The target is a bacterial lipoyl-binding domain-containing protein.

Target sequence: MSTSDLLSEMPGSVVSIEKTVGDSVEADETILVIEAMKMEIPVAAPRAGKISTILVGPGDQISEGQKLAVIEF

Starting antibody Fv, numbered sequentially along each chain: VH: EVQLVQSGAEVKKPGESLKISCKGSGYDFKVYPIGWVRQMPGKGLEWMGYILPVISYTRYSEKFKVQVTISADKSISTAYLQWSSLKASDTAMYYCARDDLIEGYVVQLAVWGQGTLVTVSS VL: DIVMTQTPLSLSVTPGQPASISCRSSQSLVNKDGNNDLHWYLQKPGQSPQLLIYEASNRFSGVPDRFSGSGSGTDFTLKISRVEAEDVGVYYCMQDGEVPYTFGQGTKVEIK

Backbone model:
């Protein structure tokens, strides 16, 4: 069992969570949306897998490099 | 000091490709969006699109979406605007401009480059 | 797309007299924080545009206090209390509330 961390590449805030723990995702499928500099930026799965954890929720402030979710594959 | 320095004027023929540049200095280039604005001779300002360099996230005005490509190389703090095949109607001044946080407000197109004149003629 | 309409498109002013430029948007520019996503720029002859007023009413750093912005929602005004020779150029309003960002047509200010 391998895991992949979904990390934020910049500071911002969480707008919405598009998936639930246990959901299967494909590469480039949106897991959540963040806001930075008036932009709503989808954060997508780096590869196909199953979401094992979601560590943030709507309204949360996030830092560059912060872990947002974990994907098992 | 925040500066955006653009590449020099270009004289091209229809059908030629072109890539013009916008180099940012005096700030953390990768986390501030860069927008591109066209000004046709004697006309007003038209927003073309932007890029957030850290993740290469782009948005385009629908008018320009298939006409140009916006890109960046964050390792050299440079954004680009490019055409694969120029038309005479692409003759214009092209500006890059950086968004900013001013007193807690996000303000698009706050700091401007000097412009790059592109002339496309037969 | 949000249409930005400026009036007048051209303005000829005696030095030292006031000037007023109107900008109207086709929809409200009030964002979720209650602020207006409306900015004013000046393009002096032969120069790049420069930011004058951000968020409808805030002067950008270094902008003289003879410039003021007002309005909310769909109607905005830029005023110059006493026009000077260095104020000549084209003034643009711009909205950055939704993509595509859009400019007004511009108002050319000249000295007569």
């Amino acid at each position: 069992m391998s895991t992949s961390d979904l990390l934020s590449e910049m500071p911002g805030s969480v707008v919405s969570i598009e998936k639930t723990v246990g959901d299967s995702v494909e590469a480039d499928e949106t897991i959540l949306v963040i806001e930075a500099m008036k932009m709503e930026i989808p954060v997508a799965a780096p590869r196909a897998g199953k979401i094992s954890t979601i560590l943030v929720g709507p309204g949360d402030q996030i830092s560059e490099g912060q872990k947002l979710a974990v994907i098992e594959f | 000091e925040v500066q955006l320095v653009q590449s020099g004027a270009e004289v091209k023929k229809p059908g030629e490709s072109l890539k013009i540049s916008c180099k940012g200095s005096g700030y953390d280039f990768k986390v501030y969006p860069i927008g591109w604005v066209r000004q046709m001779p004697g006309k007003g300002l038209e927003w073309m699109g932007y890029i957030l360099p850290v993740i290469s996230y782009t948005r385009y005005s629908e008018k320009f979406k298939v006409q140009v490509t916006i890109s960046a190389d964050k390792s050299i703090s440079t954004a680009y605007l490019q055409w694969s095949s120029l038309k005479a109607s692409d003759t214009a001044m092209y500006y890059c401009a950086r968004d900013d946080l001013i007193e807690g407000y996000v303000v698009q197109l706050a700091v401007w480059g000097q412009g790059t004149l592109v002339t496309v003629s037969s | 797309d949000i249409v930005m309409t400026q009036t007048p498109l051209s303005l000829s002013v005696t030095p030292g007299q006031p000037a007023s430029i109107s900008c109207r948007s086709s929809q409200s520019l009030v964002n979720k924080d209650g602020n207006n996503d409306l900015h004013w720029y000046l393009q002096k002859p032969g120069q790049s545009p420069q930011l004058l007023i951000y968020e409808a009413s805030n002067r950008f750093s270094g902008v003289p206090d003879r410039f003021s912005g007002s309005g909310s929602g769909t109607d905005f005004t830029l005023k110059i209390s006493r026009v000077e020779a260095e104020d000549v150029g084209v003034y643009y309003c711009m909205q950055d509330g939704e993509v595509p960002y859009t400019f007004g047509q511009g108002t050319k200010v000249e000295i007569k």

All structures and effects on binding are a prediction model's estimates, presumably reasonable but not measured.

## Design 1

Q: How does heavy-chain V54K, in CDR-H2, compare with the starting reference?

A: Predicted affinity is higher, and this becomes the reference. Valine only grazes target E9 and M10, whereas lysine forms a salt bridge with target E64, a likely source of the gain. Heavy-chain Q108 also gains a hydrogen bond to the target M37 backbone.

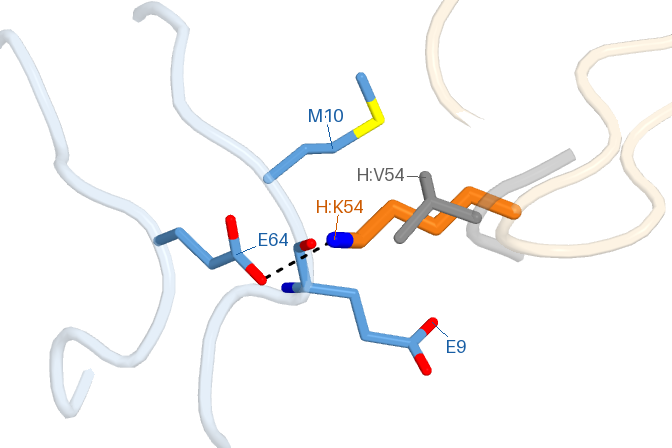
Heavy-chain V54K near target E9, M10 and E64, with the old side chain gray, the new one orange and target residues blue. The close-ups each come from a single predicted structure, whose polar contacts are dashed; only those that persist from model to model count as bonds in the text.

## Design 2

Q: What follows from pairing heavy-chain V106I (CDR-H3) with light-chain K32S (CDR-L1)?

A: The pair ranks worse and is dropped. Isoleucine keeps valine's packing against target M37 and K38 and its backbone hydrogen bond to K38. Serine loses lysine's salt bridge with target E35, the likelier cause, although neither substitution is tested alone.

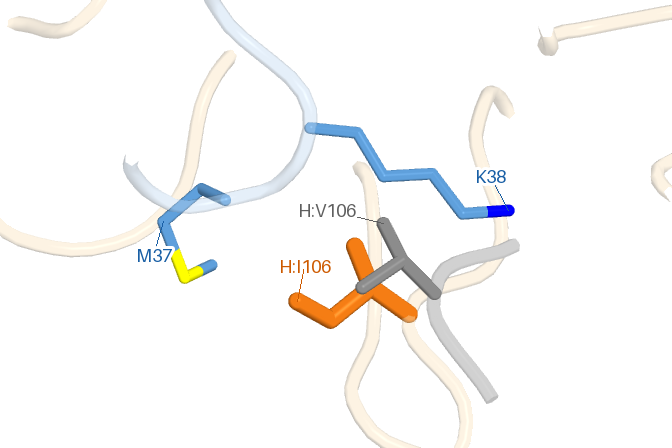
Heavy-chain V106I beside target M37 and K38.

## Design 3

Q: How does heavy-chain I55N, in CDR-H2, fare?

A: It is predicted to be severely damaging, so the reference stands. Isoleucine rests against target E9 and I41, and polar asparagine may be a poor replacement for that packing. The variant cannot be placed reliably on the target, leaving its contacts unknown.

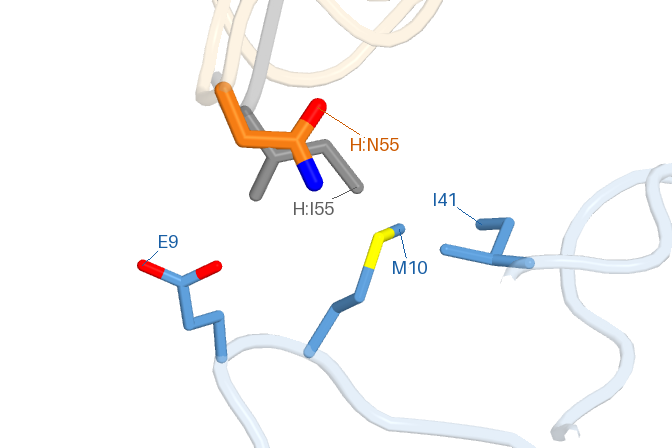
Heavy-chain I55N overlaid on the reference pose, with target E9, M10 and I41.

## Design 4

Q: What is the effect of heavy-chain V31M/Y50N, in CDR-H1 and CDR-H2?

A: Predicted binding is improved, and both substitutions join the reference. Valine has no lasting contact, while the longer methionine reaches nonpolar target M10 and P11. Asparagine gives up most of tyrosine's contact with target M39, but heavy-chain Y57 and R59 now pack there. The heavy-chain Q108 hydrogen bond is lost. The added packing plausibly outweighs the losses, though this comparison cannot divide the credit.

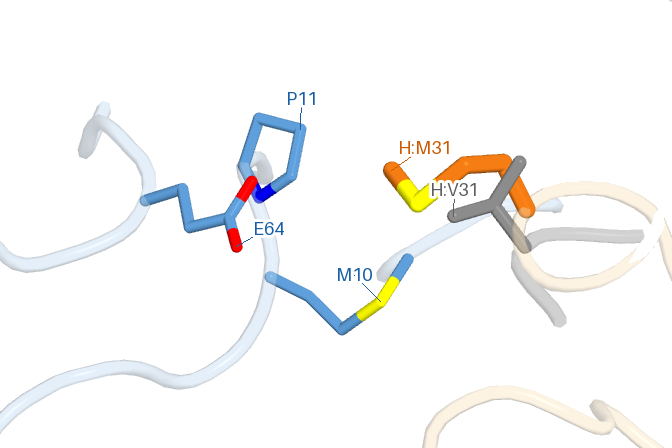
Heavy-chain V31M with target M10, P11 and E64.

## Design 5

Q: What does heavy-chain L101W do in CDR-H3?

A: Predicted affinity is lower, and leucine stays. Both side chains merely brush target M37, so the large ring adds no evident packing. The contacts do not explain the decline.

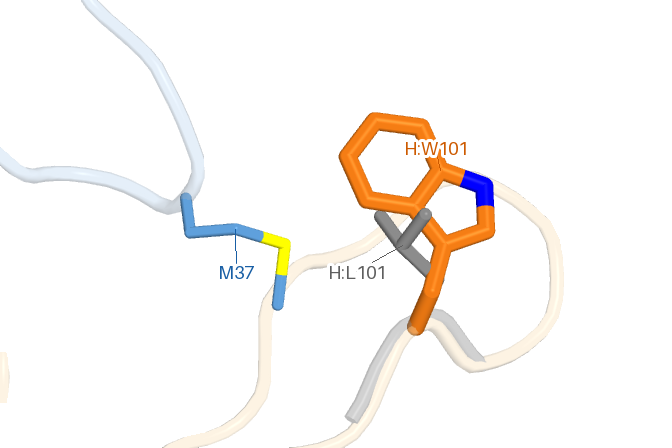
Heavy-chain L101W near target M37.

## Design 6

Q: How does heavy-chain D100K/L101E, also in CDR-H3, compare?

A: Predicted binding is essentially unchanged, and the reference is kept. The original residues only skim target M37, and neither replacement makes a stable contact. These charges probably lie too far toward the edge of the interface to matter much together.

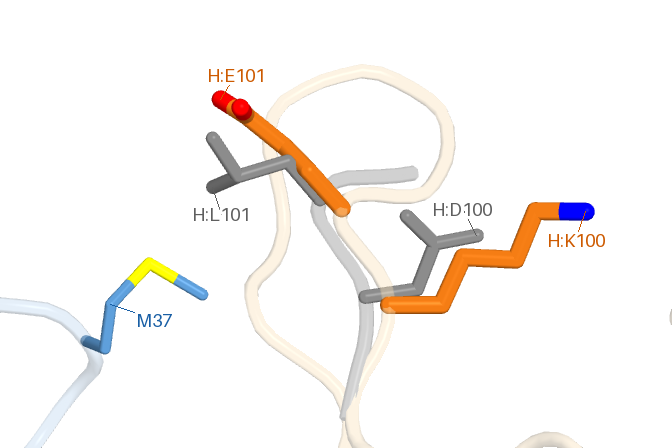
Heavy-chain D100K/L101E near target M37.

## Design 7

Q: What happens with light-chain D96E, in CDR-L3?

A: It is predicted to be tolerated, with no clear gain, and is not adopted. Both acids form a salt bridge with target K38, suggesting that the site accepts either length.

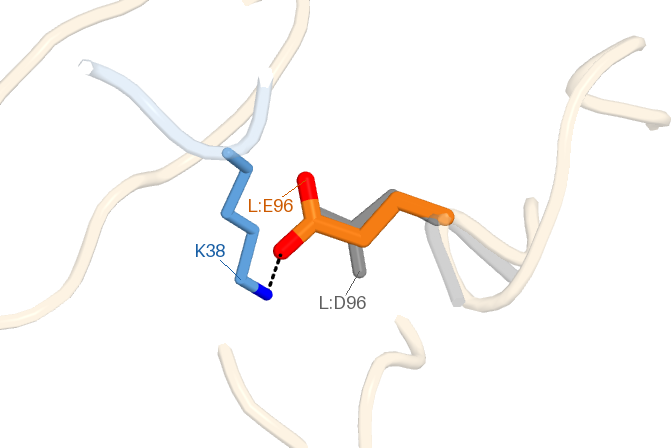
Light-chain D96E beside target K38.

## Design 8

Q: Where does heavy-chain P33N, in CDR-H1, rank?

A: It ranks far worse and is discarded. Proline sits against target M37 and M39. Asparagine retains the M39 contact but trades packing on M37 for a hydrogen bond to its backbone. That bond apparently cannot replace proline's nonpolar fit, or perhaps its restraint on the loop.

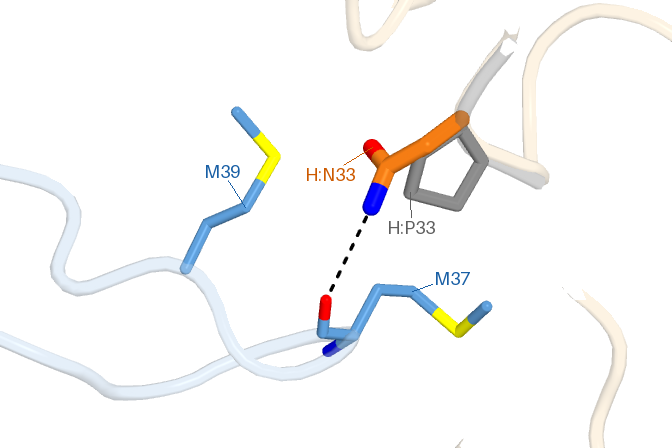
Heavy-chain P33N with target M37 and M39.

## Design 9

Q: What comes of heavy-chain M31L/K54V, in CDR-H1 and CDR-H2?

A: The pair is predicted to destabilize the complex, so the reference holds. Methionine's packing against target M10 and P11 gives way to leucine's glancing contacts with target E9, M10, M37 and E64. Valine loses lysine's salt bridge with target E64 and most of its M10 contact. Reversing the first design's substitution probably contributes, while leucine's share is uncertain.

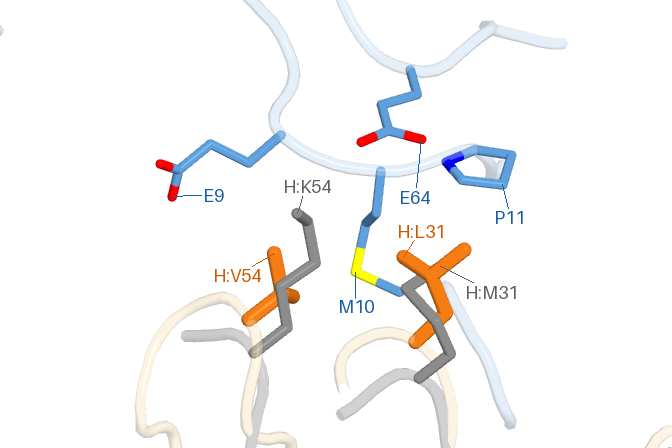
Heavy-chain M31L/K54V with target E9, M10, P11 and E64.

## Design 10

Q: How does heavy-chain D99A/L101E, in CDR-H3, fare?

A: It is predicted to be advantageous and becomes the reference. Alanine, like aspartate, scarcely meets target M37, and glutamate loses leucine's faint contact there. Heavy-chain Q108 regains its hydrogen bond to the target M37 backbone, so the loop may settle more favorably. L101E also appears in the neutral design 6, which hints at a role for D99A, but neither substitution is isolated.

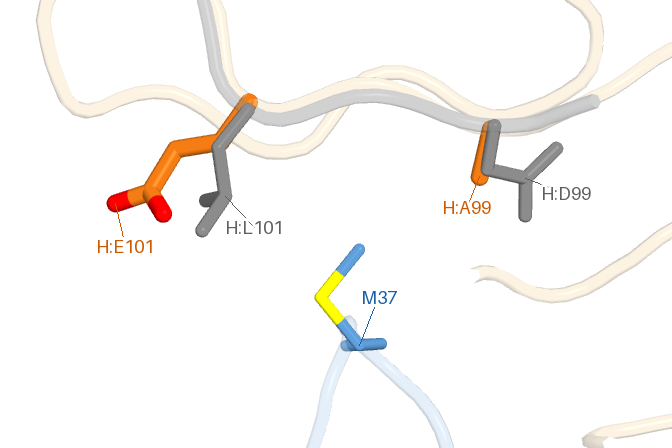
Heavy-chain D99A/L101E near target M37.

## Design 11

Q: What is the effect of light-chain Y101H, in CDR-L3?

A: Predicted affinity is about the same, and tyrosine stays. It lightly touches target K38, while histidine has no persistent contact, so there seems to be little to lose.

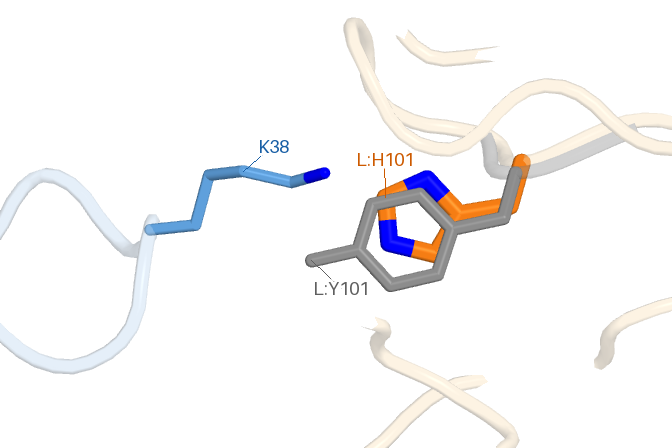
Light-chain Y101H near target K38.

## Design 12

Q: What does heavy-chain R59Q do in CDR-H2?

A: It ranks about level with the reference and is not carried forward. Both side chains lie against target M39, and heavy-chain Y57 adds packing against target E40. A positive charge appears dispensable here.

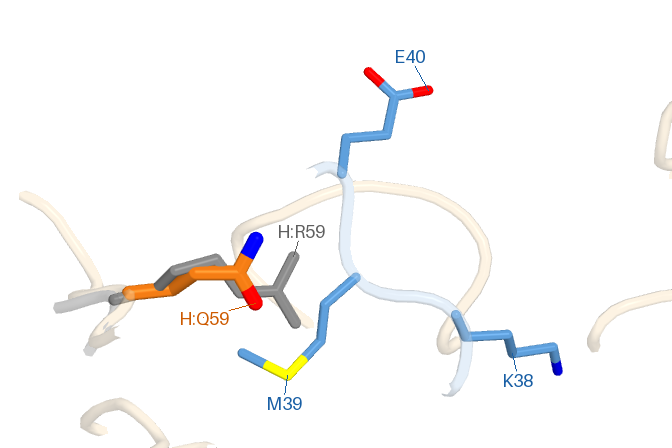
Heavy-chain R59Q with target K38, M39 and E40.

## Design 13

Q: How does heavy-chain K54E, in CDR-H2, compare?

A: Predicted binding is reduced, and lysine is retained. Glutamate still packs against target M10, but replaces the salt bridge to target E64 with a like charge nearby. Heavy-chain M31 also loses its packing against target P11. With valine ranking below lysine too, charge pairing is the likely explanation.

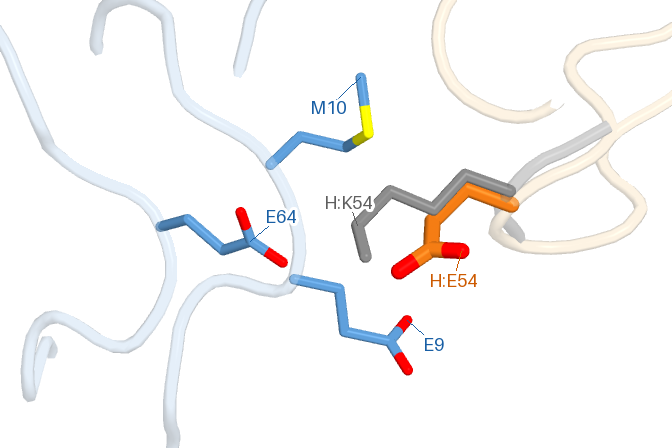
Heavy-chain K54E with target E9, M10 and E64.

## Design 14

Q: What happens when light-chain D96E, in CDR-L3, is applied to the current reference?

A: Predicted binding is again largely unchanged, and aspartate stays. Glutamate preserves the salt bridge with target K38 but lacks aspartate's packing against it, suggesting that charge matters more than exact fit.

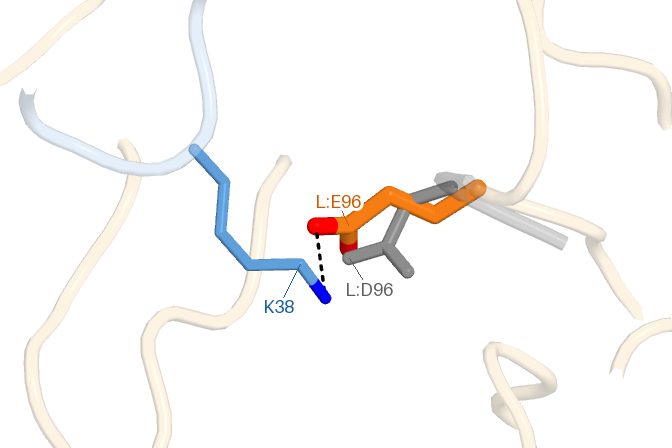
Light-chain D96E beside target K38.

## Design 15

Q: What follows from heavy-chain M31V/P33W, both in CDR-H1?

A: Predicted affinity is much lower, and the pair is dropped. Valine loses methionine's packing against target M10 and P11 and only grazes target M37. Tryptophan keeps proline's contacts with target M37 and M39, reaches I41 and hydrogen-bonds to the target A36 backbone. Heavy-chain R59 also gains a hydrogen bond to the target E40 backbone.

However, heavy-chain L52 and Y57 lose their packing against target M39, as does heavy-chain I55 against target M10. The bulky ring may displace its neighbors, though its effect cannot be separated from that of M31V.

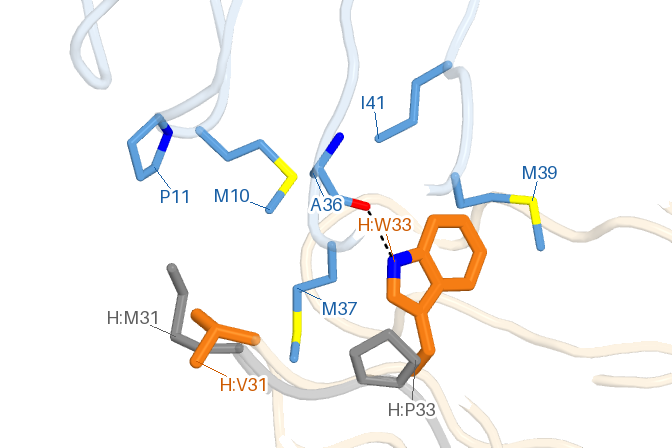
Heavy-chain M31V/P33W with target M10, P11, A36, M37, M39 and I41.

## What the predictions favor

The best overall is design 10, which carries heavy-chain V31M/Y50N/V54K/D99A/L101E. It ranks far better than the start and has a confidently predicted interface.

Final sequence: VH: EVQLVQSGAEVKKPGESLKISCKGSGYDFKMYPIGWVRQMPGKGLEWMGNILPKISYTRYSEKFKVQVTISADKSISTAYLQWSSLKASDTAMYYCARADEIEGYVVQLAVWGQGTLVTVSS VL: DIVMTQTPLSLSVTPGQPASISCRSSQSLVNKDGNNDLHWYLQKPGQSPQLLIYEASNRFSGVPDRFSGSGSGTDFTLKISRVEAEDVGVYYCMQDGEVPYTFGQGTKVEIK

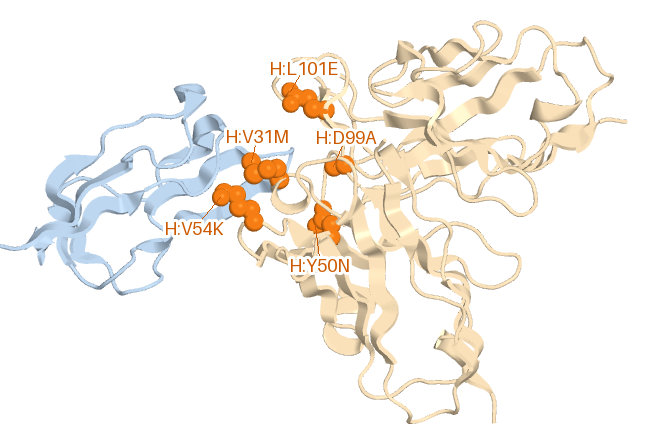
The final complex, with the target pale blue, the binder pale orange and side chains that differ from the start as orange spheres.

The predictions favor close, largely nonpolar packing around the target's methionines. Heavy-chain Y32, P33 and V106 cover target M37, while heavy-chain P33, L52, Y57 and R59 meet target M39. Heavy-chain M31 reaches target M10 and P11, and heavy-chain I55 spans target E9, M10 and I41. Heavy-chain Y57 and Q108 add hydrogen bonds to the target backbone.

Around this packing, they favor complementary charges: heavy-chain K54 for target E64, light-chain K32 for target E35, and the light-chain acids D37, E55 and D96 for target K38. There is room for glutamate at light-chain 96, histidine at light-chain 101 and glutamine at heavy-chain 59.

The changes to avoid, by these predictions, are asparagine at heavy-chain 33 or 55, valine or glutamate at heavy-chain 54, and tryptophan at heavy-chain 101. Paired substitutions also caution against bulk at heavy-chain 33 and against losing heavy-chain M31 or light-chain K32. An extra hydrogen bond appears to be a poor trade for disturbed packing around the target's methionines.